Reshaping a minibinder against a nitric oxide dioxygenase

The binder covered a surface of the Dictyobacter vulcani nitric oxide dioxygenase made up of an exposed strand, its flanking loops and several neighboring helices. It was a 66-residue minibinder that met this surface with one strand and two helices. All structures and changes in binding described here were computed, and none was measured.

Target sequence: MHQPGTVSSSLHEHVQIGDTLLISAPAGMFTLDTTRTNPVAFIAGGIGLTPLLSMLQTVVKQQPERSAQLVYAVRDHHFHAFAEELQQLAAQNPAISHTIFYENGTEEDIEQKHCDYVGRITEAWLQQHIPADAEVYVCGPRPFMQAMISILLRKGITMENIHYEVFGPALAFSVD

Starting binder: SDEEGRVIYELKISNKEVLELFKKYTKAADKMAEEEGLSEEDYERAYTYIIVRIIQKMNAPLRVVN

Modelled complex:
Amino acid sequence: MHQPGTVSSSLHEHVQIGDTLLISAPAGMFTLDTTRTNPVAFIAGGIGLTPLLSMLQTVVKQQPERSAQLVYAVRDHHFHAFAEELQQLAAQNPAISHTIFYENGTEEDIEQKHCDYVGRITEAWLQQHIPADAEVYVCGPRPFMQAMISILLRKGITMENIHYEVFGPALAFSVD
Amino acid sequence: SDEEGRVIYELKISNKEVLELFKKYTKAADKMAEEEGLSEEDYERAYTYIIVRIIQKMNAPLRVVN
């Protein structure tokens, strides 16, 4: 039986060496199209980072010459859990870059290299940094995803090159 | 793609390194769920992606159990 997330937040306290975990996912899970070689951009909001890290790893392992960037927007807490992993992936492949925005960050976060920018990802930044020929993967809460897709369309990136999945708290904040 | 089919991923916690990665990533997801209010479905998806990420990082073959 597939149980992650159906038990209280103590699941990781009960897992031990020797255990086998089974987890169910819908067929056609959000994955990278490795038949393409144009620049790829991953735009992550909050928990939406998790599938996009897997795609970035796929680029490192299967398409090491493909230009790739990961743009990550988070409130302030998430960055440390994945900072070392992002650094390791970037060190393995010079074609990869990452940019981190802390929506609730401070200048001290920039000084200590916790993030690159304070505030939200701006349209001006995306216009300047996402190549016009990019294949783009967007994952995060619904308002984040809608905002990013709108900007990408205004930039002239076609819907065929925009892949997206809603993931995160907008569903939790959808009151009604 | 639709939700009619399901894919099952298998992760064996074979050593301390795998266990530590699992705890590190799930603790981050748990904290985010608490602070941002993830739905149950999104919480389960977070664990799915974490398990896939660990399988990938350990260079283990992907085991699909249908």
């Amino acid at each position: 039986m597939h149980q992650p997330g159906t038990v209280s937040s103590s699941l990781h306290e009960h897992v031990q060496i020797g255990d086998t975990l089974l987890i169910s996912a819908p067929a056609g899970m959000f994955t990278l199209d490795t038949t393409r070689t144009n620049p790829v951009a991953f735009i992550a909001g909050g928990i939406g980072l998790t599938p996009l890290l897997s795609m970035l790893q796929t680029v490192v392992k299967q398409q090491p010459e493909r230009s790739a960037q990961l743009v990550y927007a988070v409130r302030d807490h998430h960055f440390h859990a994945f900072a070392e992993e992002l650094q390791q992936l970037a060190a393995q492949n010079p074609a990869i870059s990452h940019t981190i925005f802390y929506e609730n960050g401070t200048e001290e976060d920039i000084e200590q290299k916790h993030c690159d920018y304070v505030g939200r990802i701006t349209e001006a930044w995306l216009q300047q940094h996402i190549p016009a020929d990019a294949e783009v993967y967007v994952c995060g809460p619904r308002p984040f995803m809608q905002a990013m897709i709108s900007i990408l369309l205004r930039k002239g990136i076609t819907m065929e090159n925009i892949h997206y999945e809603v993931f995160g708290p907008a569903l939790a904040f959808s009151v009604d | 793609s639709d939700e009619e089919g399901r894919v099952i991923y298998e992760l064996k916690i074979s050593n301390k390194e795998v266990l530590e990665l699992f705890k590190k990533y799930t603790k981050a997801a748990d904290k985010m769920a608490e602070e941002e209010g993830l739905s149950e479905e999104d919480y389960e998806r977070a664990y799915t992606y974490i398990i896939v990420r660990i399988i990938q990082k350990m260079n283990a073959p992907l085991r699909v159990v249908n």

Each step made several substitutions in the parent, the best binder so far, and was judged against it.

The first step, Tyr9Val + Phe22Met + Lys23Arg + Lys24Arg, was predicted to be damaging. In the parent, Tyr9 lay against target Ile23, Ala25 and Met29, Phe22 against target His12, Val15 and Leu21, and Lys23 against target His12. The variant could not be placed reliably. Losing two aromatic rings may have mattered, but no substitution could be singled out.

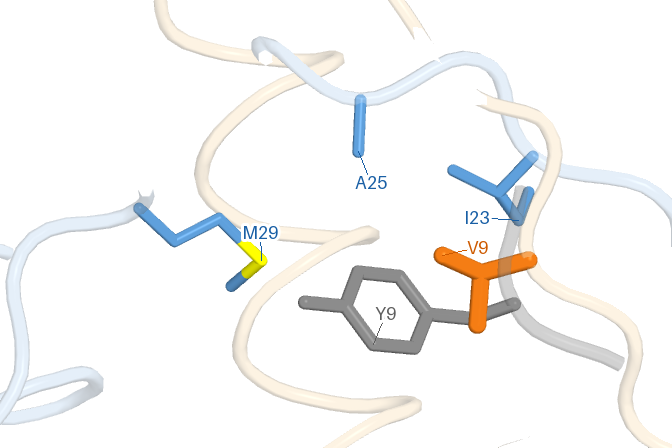
Tyr9Val beside target Ile23, Ala25 and Met29, with the old side chain gray, the new one orange and the target's residues blue. Here and below, any dashes link polar atoms that lie close in one sampled model; some don't hold up in repeat predictions, and the text doesn't count them.

With Arg6Met + Tyr9Thr + Lys16Trp + Tyr49Trp, computed binding went down. Thr9 kept the backbone hydrogen bond to target Ile23 but no longer reached Ala25 or Met29. Trp49, lacking tyrosine's hydroxyl, lost the hydrogen bond to target Glu165, along with the contact with Phe167. Met6 gave up a hydrogen bond to target Ser24. New packing by Met6 and Trp16 apparently did not compensate.

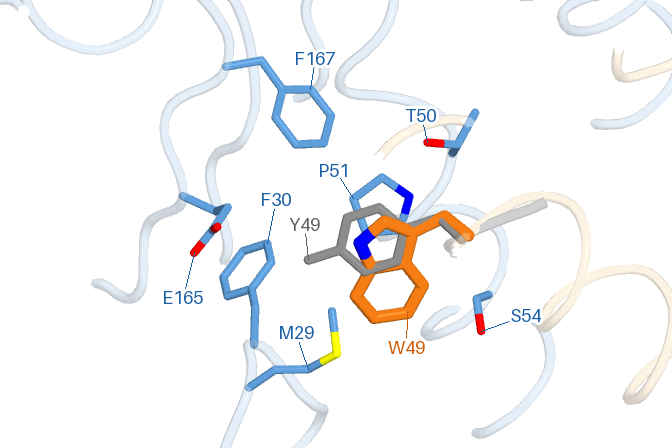
Tyr49Trp among target Met29, Thr50, Pro51, Glu165 and Phe167.

Met32Ile + Asn59Asp left predicted binding essentially unchanged. Residue 32 exchanged target Ile47 for Phe79, one hydrophobic partner for another. Asp59 formed a salt bridge with target Lys61, which the asparagine had only grazed, but this brought no clear net gain and the parent was kept.

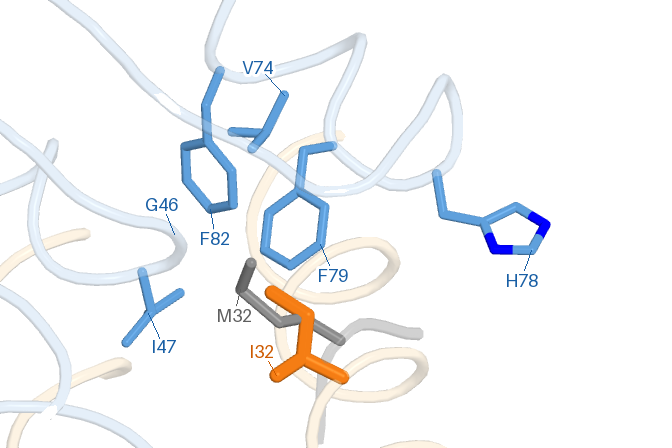
Met32Ile near target Ile47, Phe79 and Phe82.

The modelled interface deteriorated sharply with Ile13Glu + Glu40Thr. Ile13 had nestled against target Val15, Gln16, Ile17 and Asp19 while its backbone bonded to Gly18 and Asp19; Glu40 had been peripheral. No dependable binding geometry emerged, plausibly because a carboxylate suited neither the hydrophobic side chains nor the nearby aspartate.

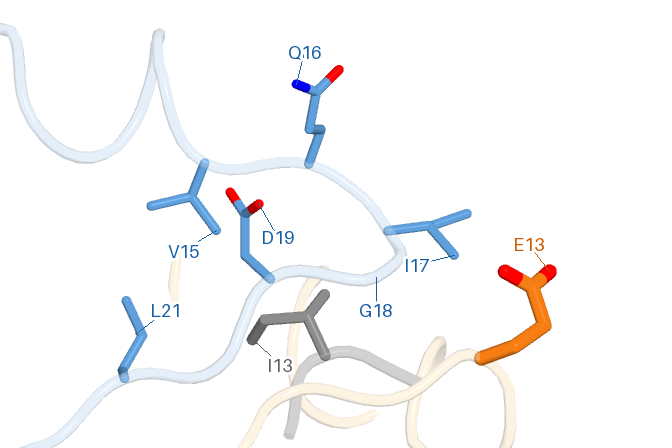
Ile13Glu, laid onto the parent's pose, with target Val15, Gln16, Ile17 and Asp19.

Glu3Lys + Lys12Arg + Ile13Asn + Ile51Met greatly reduced predicted binding. Glu3 and Lys12 had made little or no contact, whereas Ile51 had rested on target Ile23. Again the variant's position was uncertain. Both polar replacements of Ile13, charged and neutral, had now accompanied large losses, suggesting a need for a hydrophobic side chain, although neither was tested alone.

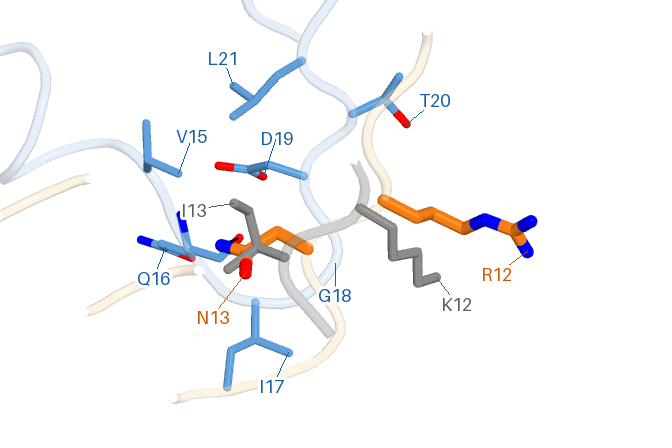
Ile13Asn and Lys12Arg beside target Val15, Ile17, Asp19 and Thr20.

Ile8Asn + Phe22Tyr was predicted to be tolerated, with no clear gain. Asn8 traded packing against target Leu22 for a hydrogen bond to Ser24. Tyr22 kept phenylalanine's partners, target His12, Val15 and Leu21, as might be expected when the ring is preserved. The parent stayed the same.

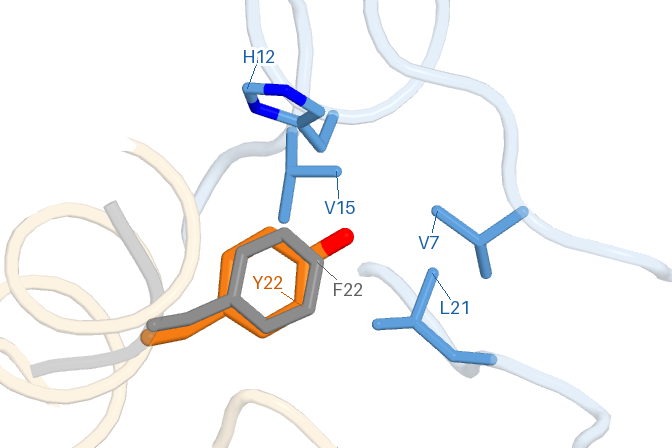
Phe22Tyr against target His12, Val15 and Leu21.

Computed binding went up with Val52Asp + Arg53His. Val52 had scarcely reached target Met29, whereas Asp52 lay against it and hydrogen-bonded to Ser54. His53 gave up arginine's salt bridge to target Glu85 and hydrogen bond to Gln57, but hydrogen-bonded to Glu85 and packed against Leu53, Ser54, Gln57 and Glu85. Compact polar side chains seemed to suit this partly polar surface, and the variant became the parent.

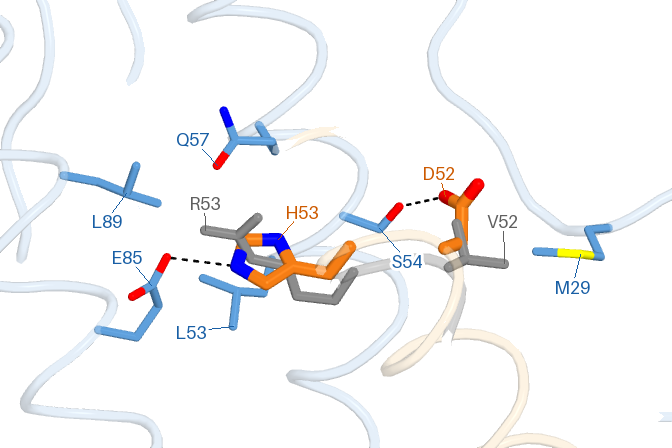
Arg53His and Val52Asp with target Met29, Leu53, Ser54, Gln57 and Glu85.

For Lys27His + Tyr43Trp, predicted binding was about the same. His27 drew back from target His12, while residue 43 moved from target Ser9 to Gly5 and Ser8. That loop of small residues could apparently accommodate either ring. Neither substitution was retained.

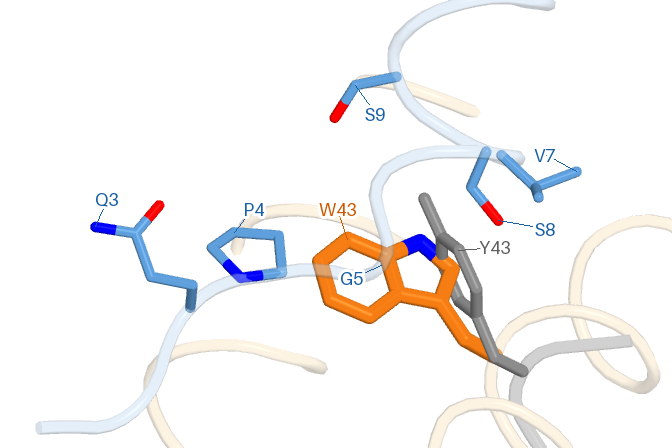
Tyr43Trp near target Gly5, Ser8 and Ser9.

Glu4Tyr + Ile8Phe + Lys31Ile + Tyr49Arg was predicted to be severely damaging. Arg49 still touched target Thr50 and Pro51 and found Pro26 and the backbone of Phe30, but it lost Met29, Phe167 and the hydrogen bond to Glu165. Like the earlier tryptophan, this hinted that tyrosine fitted the site particularly well. Phe8 added contact with target Ile23, yet nearby binder Arg6 lost its hydrogen bonds to target Ser24. Tyr4 and Ile31 made little or no contact.

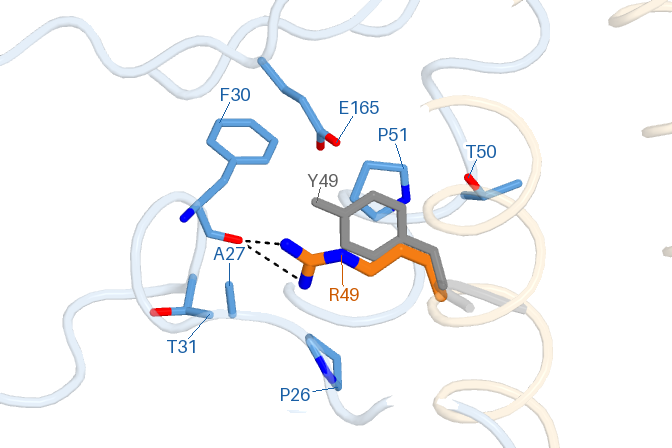
Tyr49Arg among target Pro26, Phe30, Thr50, Pro51 and Glu165.

With Ile8Thr + Met32Ile + Glu41Asp + Glu44Leu, the modelled interface improved. Neither glutamate had held a steady contact in the parent, but Asp41 reached target Pro26 and Leu44 reached target Ile23. Thr8 kept target Leu22, and Ile32 stayed against target Ile47, Phe79 and Phe82. Since Met32Ile had earlier been part of a neutral pair, the new packing at 41 and 44 was a plausible, unproven source of the gain. All four substitutions were carried forward.

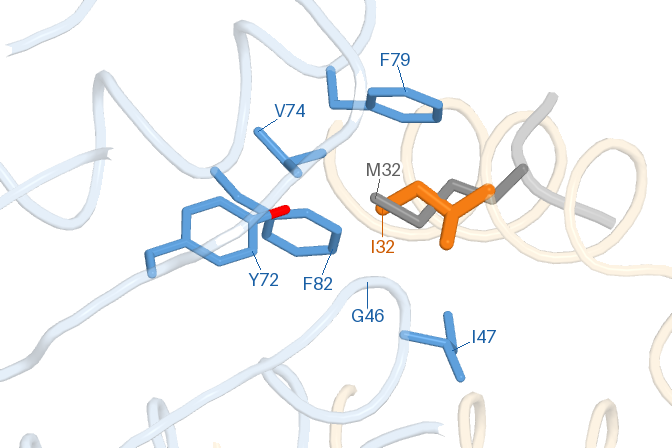
Met32Ile beside target Ile47, Phe79 and Phe82.

Val7Trp + Leu38Ala made no appreciable difference to computed binding. Trp7 preserved the backbone hydrogen bond to target Ala25 and extended its packing from Ala27 to Gly28, while Ala38 was too short to reach target Ile47. The gain and loss may have cancelled, and the parent was kept.

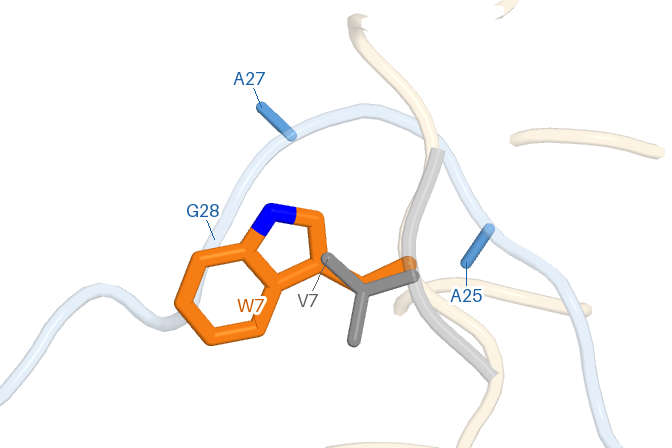
Val7Trp over target Ala25, Ala27 and Gly28.

Predicted binding was improved by Ile55Ala + Asn59Asp. Asp59 turned a hydrogen bond with target Lys61 into a salt bridge, and binder Lys57 gained contacts with target Gln57 and Lys61. Residue 55 had no steady partner before or after. The same salt bridge had appeared earlier without a net benefit, so Ala55 or the changed background may have helped; the contacts did not settle this. The variant became the parent.

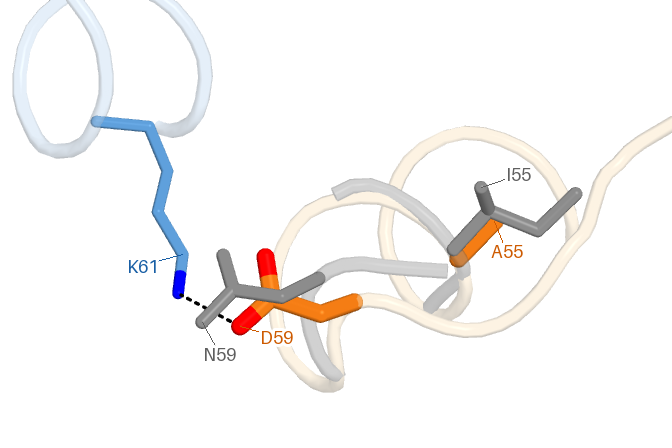
Asn59Asp and Ile55Ala, shown with target Lys61.

Asp41Tyr + Arg45Glu sent computed binding down. Tyr41 touched target Pro26 much as the aspartate had. Arg45, however, had formed a salt bridge with target Glu165 and packed against Pro26 and Phe167. Glu45 kept only the Phe167 packing and placed a negative charge near Glu165, making repulsion a likely contributor.

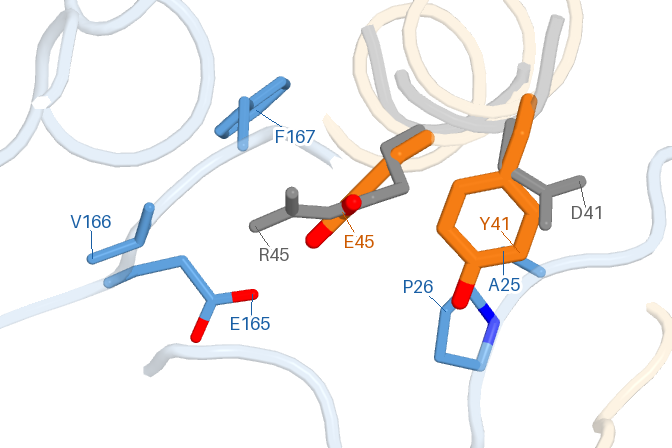
Arg45Glu and Asp41Tyr near target Pro26, Glu165 and Phe167.

Ser14Pro + Thr48Val was predicted to be neutral. Residue 14 only brushed target Ile17 in either form. Val48, with a methyl in place of threonine's hydroxyl, kept target Ile23 and added Met29, but the extra packing brought no clear advantage and the pair was set aside.

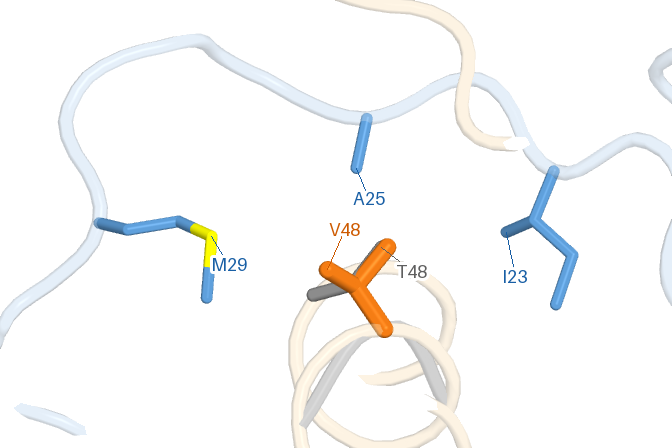
Thr48Val beside target Ile23, Ala25 and Met29.

The modelled interface deteriorated markedly with Arg45Tyr + Gln56Tyr. Tyr45 touched target Phe167 but lost Pro26 and the salt bridge to Glu165. Tyr56 lay against target Gln57 and Lys61 but lacked glutamine's hydrogen bonds to the side chains and backbones of Ser54 and Thr58. Ring packing seemed a poor exchange for these polar interactions, and the parent was retained.

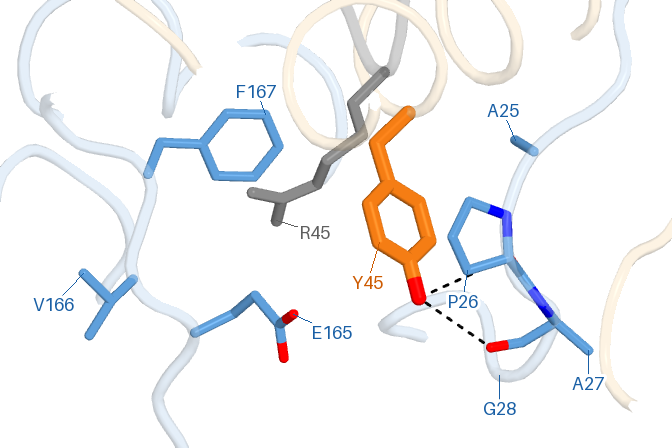
Arg45Tyr with target Pro26, Glu165 and Phe167.

The best design overall therefore carried Ile8Thr + Met32Ile + Glu41Asp + Glu44Leu + Val52Asp + Arg53His + Ile55Ala + Asn59Asp. Its predicted binding was far better than that of the starting binder, and its interface was modelled with confidence.

Final binder: SDEEGRVTYELKISNKEVLELFKKYTKAADKIAEEEGLSEDDYLRAYTYIIDHIAQKMDAPLRVVN

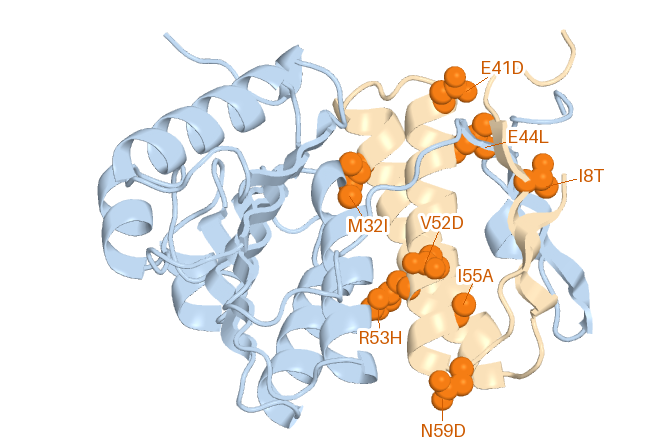
The final complex, with the target pale blue, the binder pale orange and side chains that differ from the start as orange spheres.

The predictions favored a binder whose residues 5 to 13 paired through their backbone with the target's exposed strand. They favored hydrophobic isoleucine at binder position 13 against target Val15 and Ile17, and aromatic rings at 9 and 22 against target Met29 and Leu21, respectively. Binder Ile32 suited the patch of target Ile47, Phe79 and Phe82, and a leucine at 44 added nonpolar packing.

Along the second helix, the predictions favored arginine at 45 opposite target Glu165 and tyrosine at 49 against target Met29, Thr50, Pro51 and Phe167. Beyond these, they favored polar partners: Asp52 and Gln56 for target Ser54, His53 for target Glu85, and possibly Asp59 for target Lys61.

The changes to avoid, going by computed binding, were polar residues at 13, small side chains at 9, loss of the positive charge at 45, replacement of Tyr49 and a bulky ring at 56. Because substitutions always came in groups, each of these preferences remained an inference.